The binder covers a mostly helical surface of a DUF4810 domain-containing protein from Caulobacteraceae, where tyrosines and aliphatic side chains lie among charged residues. The binder is a nanobody (VHH), and its residues are numbered sequentially along the chain, with no antibody scheme. Nothing here rests on measurement; every structure and outcome is a prediction.

Target sequence: MIRKIASWGLVASAVLSLGACATPARFEWGGYEGALYTYVKKPDRRPGYRQTLETAIAKGRQTDRVAPGLLAELGYLYLEDGDTARAVPLFEEEMRRFPEAKPFMTNVIERAKAMTQTAEVKS

Starting binder: QLQLVESGGGLVQAGGSLRLSCTASGSTGRMGWFRQGPGKEREFVAYIIVILVITYYADSVKGRFTISRDNAKNTLYLQMNSLKSEDTAVYYCAAILKRRGEAYVVWGKGTRVTVSS

Here is the predicted structure of the unmutated complex.
């Protein structure tokens, strides 16, 4: 189940949606695939990757076309920065816009809170 | 310092399958596989955001390769099916980490895959 949703290389253009739903006009991807590949190859480009996500999300919100997975990825960037307070609302918006992902995103939120709690104990 | 150790490389005939493993000495949230073929630059193969279980693949390997992770063992896998001669390369495990606000990559030593025709 998770492998069908997240992993089947419904590759950047349709990460959390099935192939028919991944046709171009349905979601605002905003240059996401290119920005991801740049970030993976050049980690110092993280600010540009974040900006690409923010821009795509803002545009998708205006038209109710936010692409699946973008809110979760932006939330994860904040989680990596130790900002659970900003991350959780983004994960919750992901669940709201894509209700089929709710069990999965609930687990993500639980894990995110546990990671933050573990880091606080070690510090 | 995070340590990444690849294994599972070897010689395989075209059309065959091979599974690579990468054992990490600690937890990391972003991992991937890269490869460098003879005379080529290192190129992206597959990537996973562990907590989100979100995966991405290079176009050249889509449908043939599968990235996965065993969280209990801190081990990343790359299942490679329908191998072609152009898949011949040294395969590197990579983790993207953040320290003091800077993102950087930790690389494994690599494992060699040779696909014979």

Each variant is made from, and compared with, the parent sequence, meaning the best design up to that point.

## Variant 1: I96Q

Problem: Binder Ile96 rests against target Tyr39 and Val40. Is predicted binding worse or better with I96Q?

Solution: Neither; it is about the same, and the parent sequence stays. Gln96 keeps touching Tyr39 and hydrogen bonds to its backbone but leaves Val40, while binder Phe34 gains target Lys41. These changes probably offset one another.

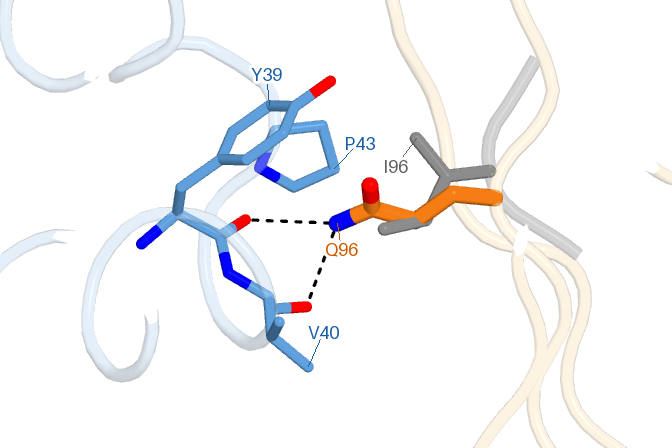
I96Q beside target Tyr39, Val40 and Pro43, with the old side chain gray, the new one orange and target residues blue. In every panel, a dashed line is a polar contact in that particular model; the text counts only contacts that most of the models share.

## Variant 2: I51F

Problem: Binder Ile51 touches target Tyr76 and Arg111. Could I51F weaken the interaction?

Solution: Unlikely; it is predicted to strengthen it, and I51F enters the parent sequence. Phe51 keeps both partners, adds target Leu79, Val108, Ala112 and Met115, and makes a backbone hydrogen bond to Arg111. The larger ring appears to fill a hydrophobic pocket that isoleucine only begins to enter.

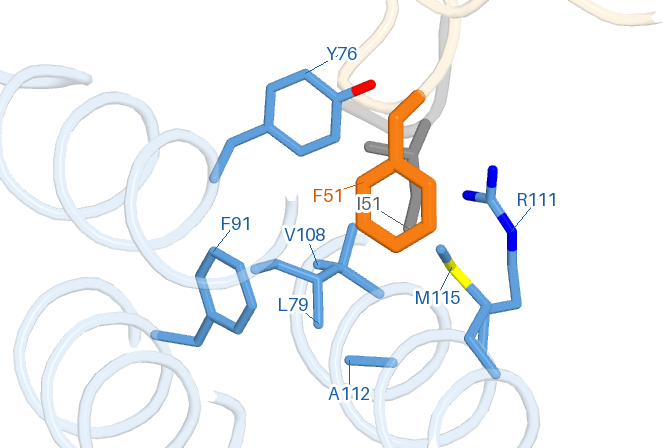
I51F among target Tyr76, Leu79, Val108 and Arg111.

## Variant 3: F51Y/Y104F

Problem: Binder Phe51 occupies that pocket, while binder Tyr104 only grazes target Pro43. Does the F51Y/Y104F variant lose affinity?

Solution: Yes, predicted affinity falls sharply. The binder cannot be placed reliably, so there are no new contacts to interpret. A hydroxyl may be unwelcome in the nonpolar pocket, but the two effects are not separated here.

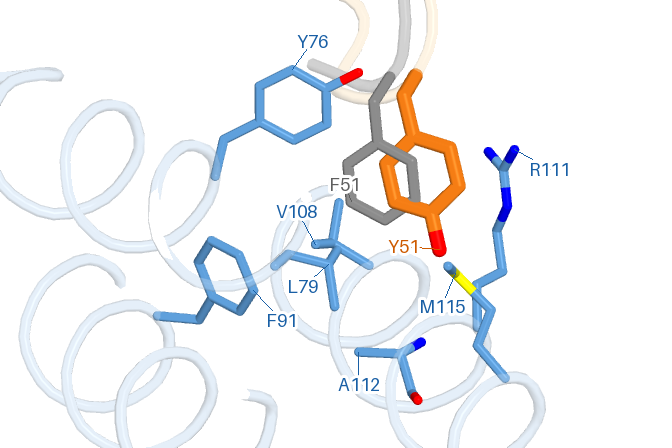
F51Y with target Tyr76, Leu79 and Val108.

## Variant 4: F51L

Problem: The ring of binder Phe51 reaches from target Tyr76 to Met115. Does the binder bind better with F51L?

Solution: No, modelled binding is worse. Leu51 retains target Tyr76, Val108 and Arg111 but loses Leu79, Ala112, Met115 and the backbone hydrogen bond. Leucine is also hydrophobic, so size and shape probably make the difference.

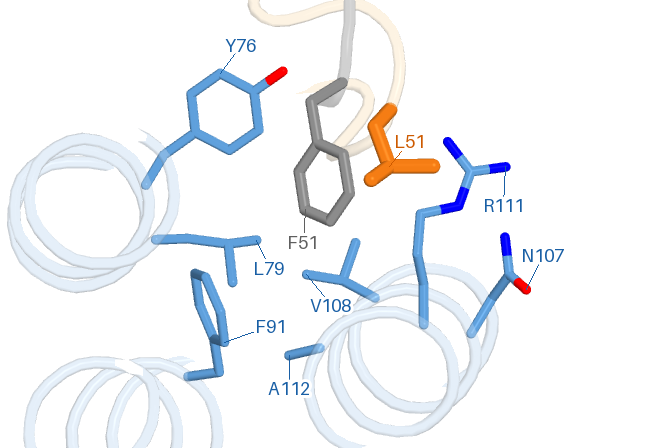
F51L with target Tyr76, Val108 and Arg111.

## Variant 5: F51L/I96R

Problem: Binder Phe51 fills the pocket, and binder Ile96 lies on target Tyr39 and Val40. Is binding worse or better with F51L/I96R?

Solution: Much worse, by prediction, and no dependable complex emerges. Leucine alone is already unfavorable, and a long, charged arginine on a largely nonpolar patch may add to the cost.

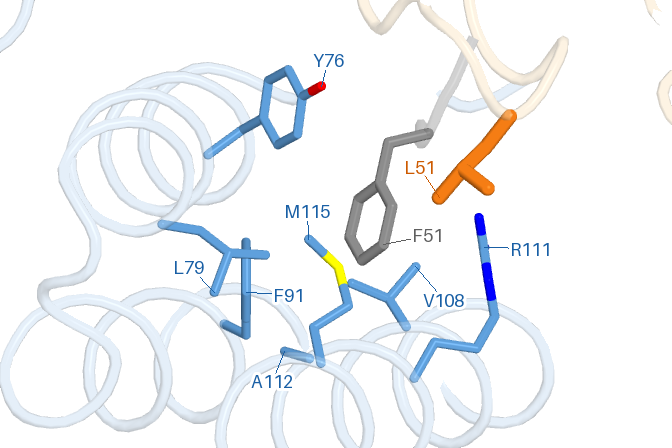
F51L near target Tyr76 and Leu79, with the variant laid onto the parent's pose.

## Variant 6: L52H/Y56W

Problem: Binder Leu52 touches target Ala72, Glu73, Tyr76 and Val108. Binder Tyr56 hydrogen bonds to target Tyr32 and Glu73 and leans on Tyr32 and Leu36. Could L52H/Y56W weaken the interaction?

Solution: Yes, it is expected to weaken it greatly, and the binder's placement becomes uncertain. Histidine is more polar than leucine, and the bulkier tryptophan lacks tyrosine's hydroxyl; either could be responsible.

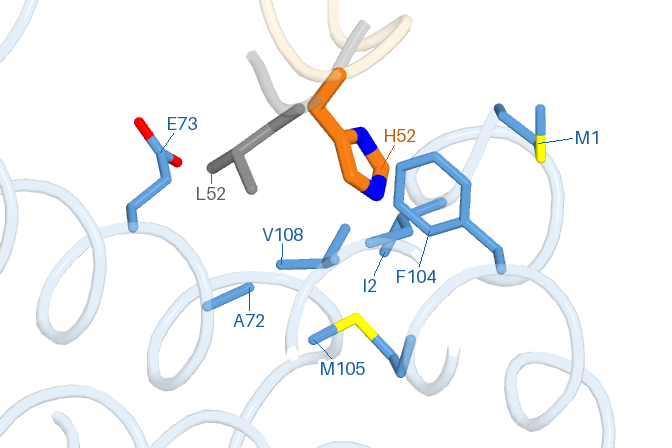
L52H near target Ala72, Glu73 and Val108, with the variant overlaid on the parent's pose.

## Variant 7: L52I/Y56D

Problem: Binder Leu52 and Tyr56 both meet target Glu73, the latter through a hydrogen bond. Does the L52I/Y56D variant lose affinity?

Solution: Yes, the computed loss is large, with no trustworthy arrangement to inspect. Aspartate would remove the aromatic ring and bring negative charge toward Glu73, while isoleucine's branching near the backbone may fit poorly.

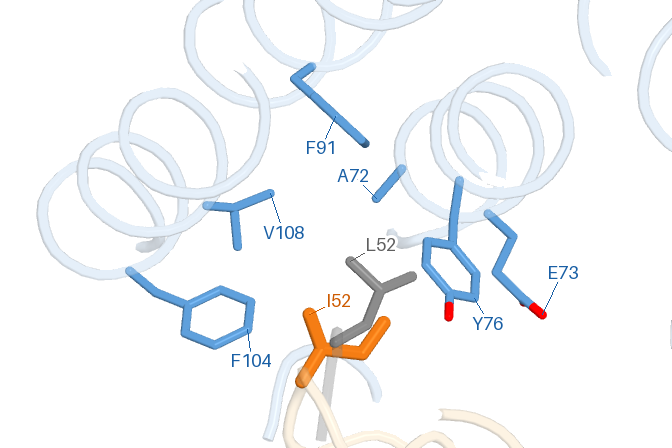
L52I near target Ala72, Tyr76 and Val108, with the variant set on the parent's pose.

## Variant 8: R30H/L52R

Problem: Binder Arg30 forms a salt bridge with target Glu80 and touches Tyr39 and Tyr76, close to the target's like-charged Arg46. Binder Leu52 sits against target Ala72 and Val108. Does the binder bind better with R30H/L52R?

Solution: No, it is predicted to bind far worse, and its position is unresolved. The shorter, mostly neutral histidine probably gives up the salt bridge, and Arg52 would put charge among nonpolar neighbors.

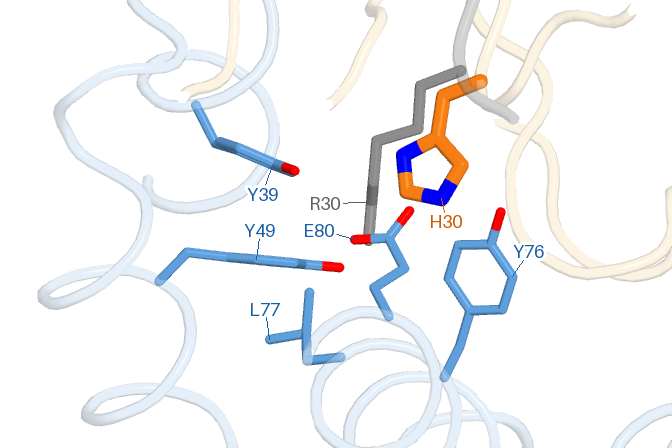
R30H with target Tyr39, Tyr76 and Glu80.

## Variant 9: R30W/Y104I

Problem: Binder Arg30 pairs with target Glu80, and binder Tyr104 just brushes target Pro43. Is binding worse or better with R30W/Y104I?

Solution: Far worse in the prediction, which yields no reliable geometry. Tryptophan cannot replace arginine's charge, a plausible cause, although binder position 104 might also help shape its own loop.

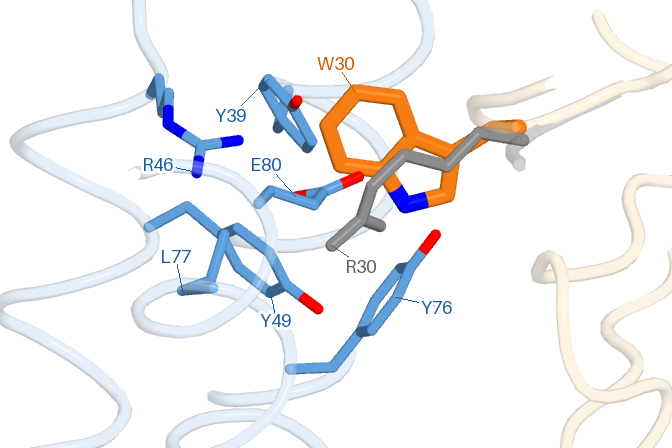
R30W near target Tyr39, Arg46 and Glu80, with the variant laid onto the parent's pose.

## Variant 10: I54K/A103S

Problem: Binder Ile54 scarcely reaches target Arg3 and Glu73, and binder Ala103 rests on target Pro43. Could I54K/A103S weaken the interaction?

Solution: Unlikely; modelled binding improves, and both substitutions are carried forward. Lys54 forms a salt bridge with Glu73 and touches target Trp8, while Ser103 stays on Pro43. The binder shifts, and its Phe34 meets target Lys41. The charge pair is a plausible explanation, but neither substitution is tested alone.

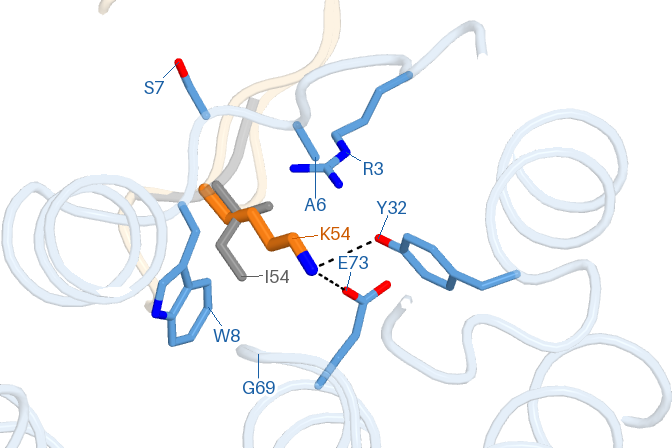
I54K with target Arg3, Trp8 and Glu73.

## Variant 11: F51G/S103W

Problem: Binder Phe51 sits in the pocket beside target Tyr76, and binder Ser103 touches target Pro43. Does the F51G/S103W variant lose affinity?

Solution: Yes, a large loss is predicted. Gly51 hardly reaches Tyr76, and Trp103 lies against target Arg46 and Glu80. As the binder shifts, its Phe34 gains target Tyr37, but its Lys54 loses the salt bridge and its Lys98 leaves Arg46. An emptied pocket and added bulk at 103 may both contribute.

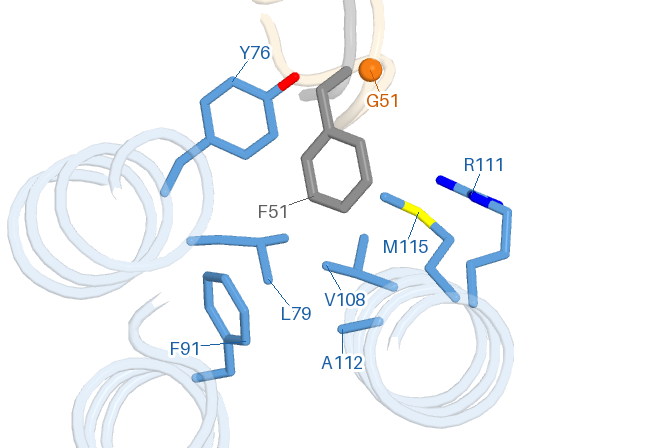
F51G with target Tyr76, Leu79 and Met115.

## Variant 12: F51Y

Problem: The neighbors of binder Phe51 include target Ala112 and Met115. Does the binder bind better with F51Y alone?

Solution: No, computed binding is worse. Tyr51 keeps target Tyr76, Leu79, Val108 and Arg111 and hydrogen bonds to the Val108 backbone, but loses Ala112, Met115 and the backbone bond to Arg111. Burying a hydroxyl means stripping away its water, a cost the new bond apparently fails to repay.

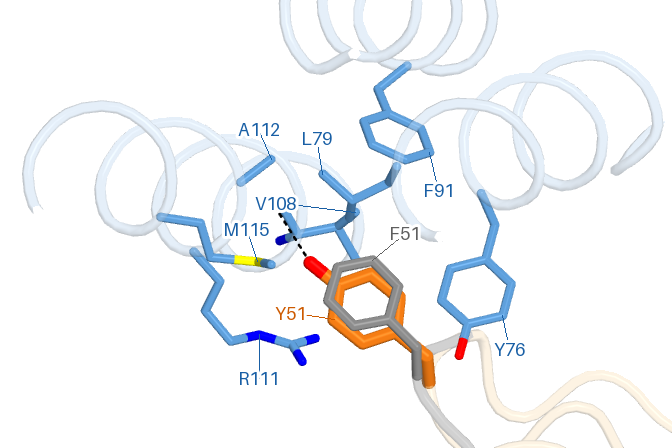
F51Y with target Val108, Arg111, Ala112 and Met115.

## Variant 13: K54R/I96Q

Problem: Binder Lys54 touches target Trp8 and pairs with Glu73, while binder Ile96 covers target Tyr39 and Val40. Is binding worse or better with K54R/I96Q?

Solution: Better, as modelled, and both join the parent sequence. Arg54 keeps the salt bridge and lies against target Gly69 and Glu73, Gln96 touches Tyr39, and binder Tyr57 gains a backbone hydrogen bond to target Tyr37. I96Q alone makes little difference in the starting binder, which hints at a closer fit for arginine, though the background differs.

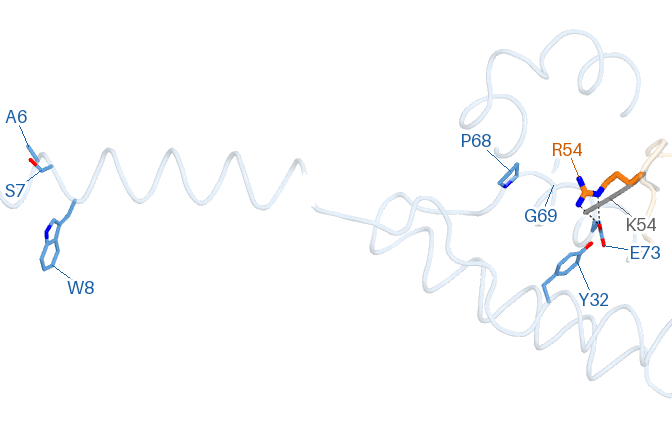
K54R with target Trp8, Gly69 and Glu73.

## Variant 14: F51E/V53W

Problem: Binder Phe51 lies in the pocket by target Tyr76 and Arg111, and binder Val53 touches target Phe104. Could F51E/V53W weaken the interaction?

Solution: Yes, it is predicted to weaken it. Glu51 hydrogen bonds to Tyr76 and forms a salt bridge with Arg111 but abandons the pocket's aliphatic residues. Trp53 stays on Phe104, and binder Tyr57 loses its backbone bond. The polar gains seem not to replace hydrophobic burial, though Trp53 may share the cost.

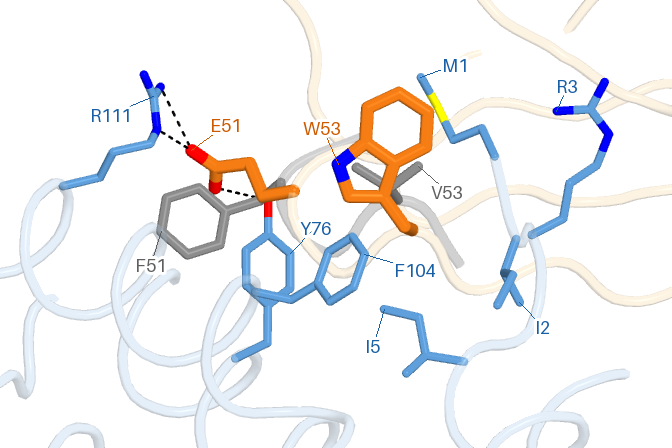
F51E/V53W with target Tyr76, Phe104 and Arg111.

## Variant 15: Y47F/Q96G

Problem: Binder Tyr47 leans on target Leu36 and Val40, and binder Gln96 on target Tyr39. Does the Y47F/Q96G variant lose affinity?

Solution: Yes, expected affinity drops steeply. Phe47 keeps both partners, but Gly96 makes no lasting contact with the target. Glycine may leave a gap and loosen the backbone, and the missing hydroxyl at 47 may matter too.

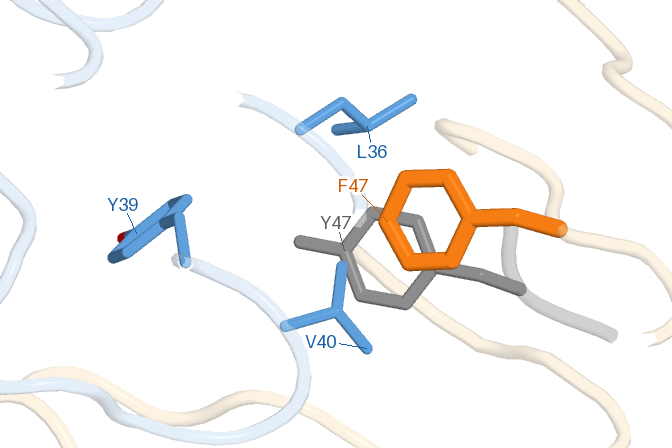
Y47F with target Leu36, Tyr39 and Val40.

## Variant 16: V105L

Problem: Binder Val105 touches Pro43, in a loop of the target. Does the binder bind better with V105L?

Solution: Yes, predicted binding is better, and V105L is kept. Leu105 still meets Pro43, while binder Gln96 now touches it too and hydrogen bonds to target Tyr39. The longer side chain may help its neighbor settle against the target.

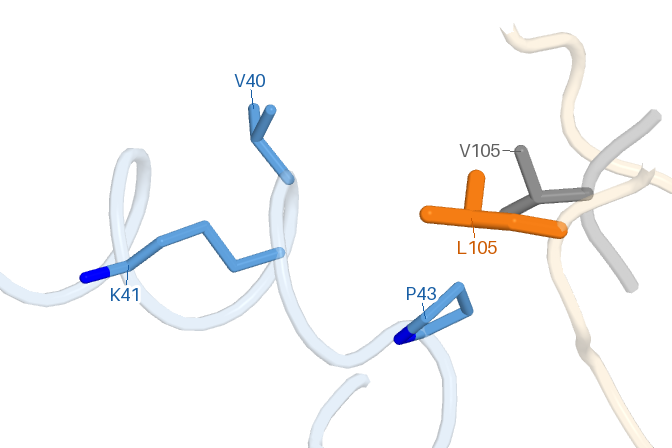
V105L with target Val40, Lys41 and Pro43.

## Variant 17: R54W/Y56N

Problem: Binder Arg54 forms a salt bridge with target Glu73, and binder Tyr56 hydrogen bonds to target Tyr32 and Glu73. Is binding worse or better with R54W/Y56N?

Solution: Much worse, as computed. Trp54 touches target Gly69 and Glu73 but offers a hydrogen bond in place of the salt bridge. Asn56 retains only target Leu36. Binder Ile49 also loses Glu73, and binder Leu52 loses target Ala72. The pair probably undoes much of the network around Glu73.

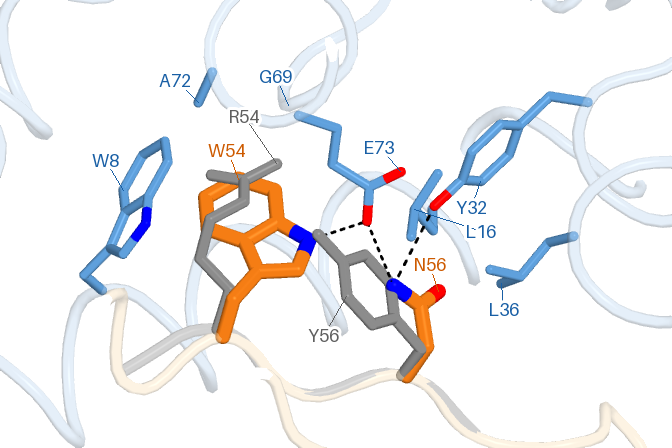
R54W/Y56N near target Tyr32, Leu36 and Glu73, with the parent binder laid onto the new pose.

## Variant 18: Y47F

Problem: In the current parent sequence, binder Tyr47 rests on target Val40. Could Y47F alone weaken the interaction?

Solution: Yes, weaker binding is predicted, so tyrosine stays. Phe47 still touches Val40, and the contacts do not explain the loss.

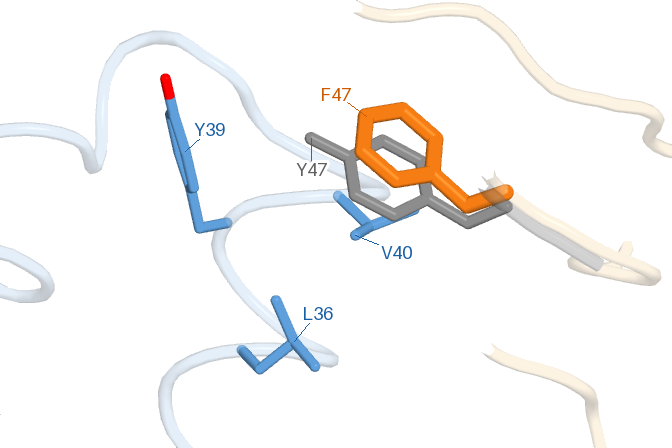
Y47F beside target Leu36, Tyr39 and Val40.

## What the predictions favor

The best design is variant 16, which carries I51F/I54R/I96Q/A103S/V105L relative to the start. Its predicted binding is far better, and its interface is modelled with confidence.

Final binder: QLQLVESGGGLVQAGGSLRLSCTASGSTGRMGWFRQGPGKEREFVAYIIVFLVRTYYADSVKGRFTISRDNAKNTLYLQMNSLKSEDTAVYYCAAQLKRRGESYLVWGKGTRVTVSS

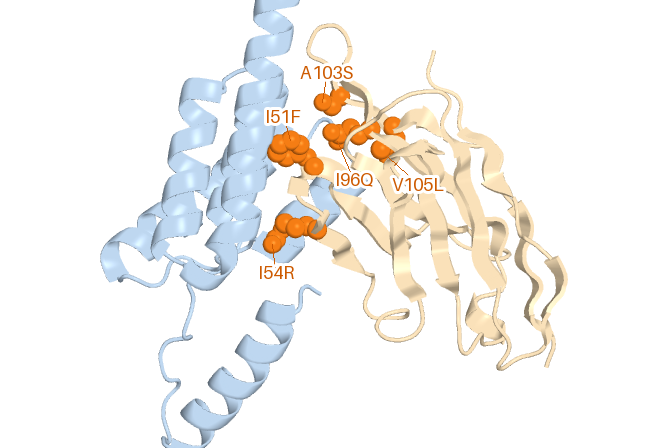
The whole final complex, with the target pale blue, the binder pale orange and side chains that differ from the start as orange spheres.

The clearest preference is for phenylalanine at binder position 51, in the pocket formed by target Tyr76, Leu79, Val108, Arg111 and Ala112. Isoleucine, leucine and tyrosine each fare worse, suggesting a need for a large ring without a polar tip.

Around target Glu73, the predictions favor a positive side chain at binder position 54, arginine in the best design, with binder Tyr56 bonding to target Tyr32 and Glu73. Binder Leu52 covers the adjacent nonpolar surface, and binder Arg30 and Lys98 pair with target Glu80 and Asp81. These preferences are less certain, since positions 30, 52, 54 and 56 change only in double substitutions and 98 is never varied.

Along target Tyr39, Val40 and Pro43, the favored binder has Tyr47 and Leu105, with glutamine at 96 and a small residue at 103. The predictions advise against removing the Tyr47 hydroxyl or shrinking Phe51. Judging from paired substitutions, they also disfavor charge at binder positions 51 and 52, glycine or arginine at 96, and giving up Arg30 or Tyr56.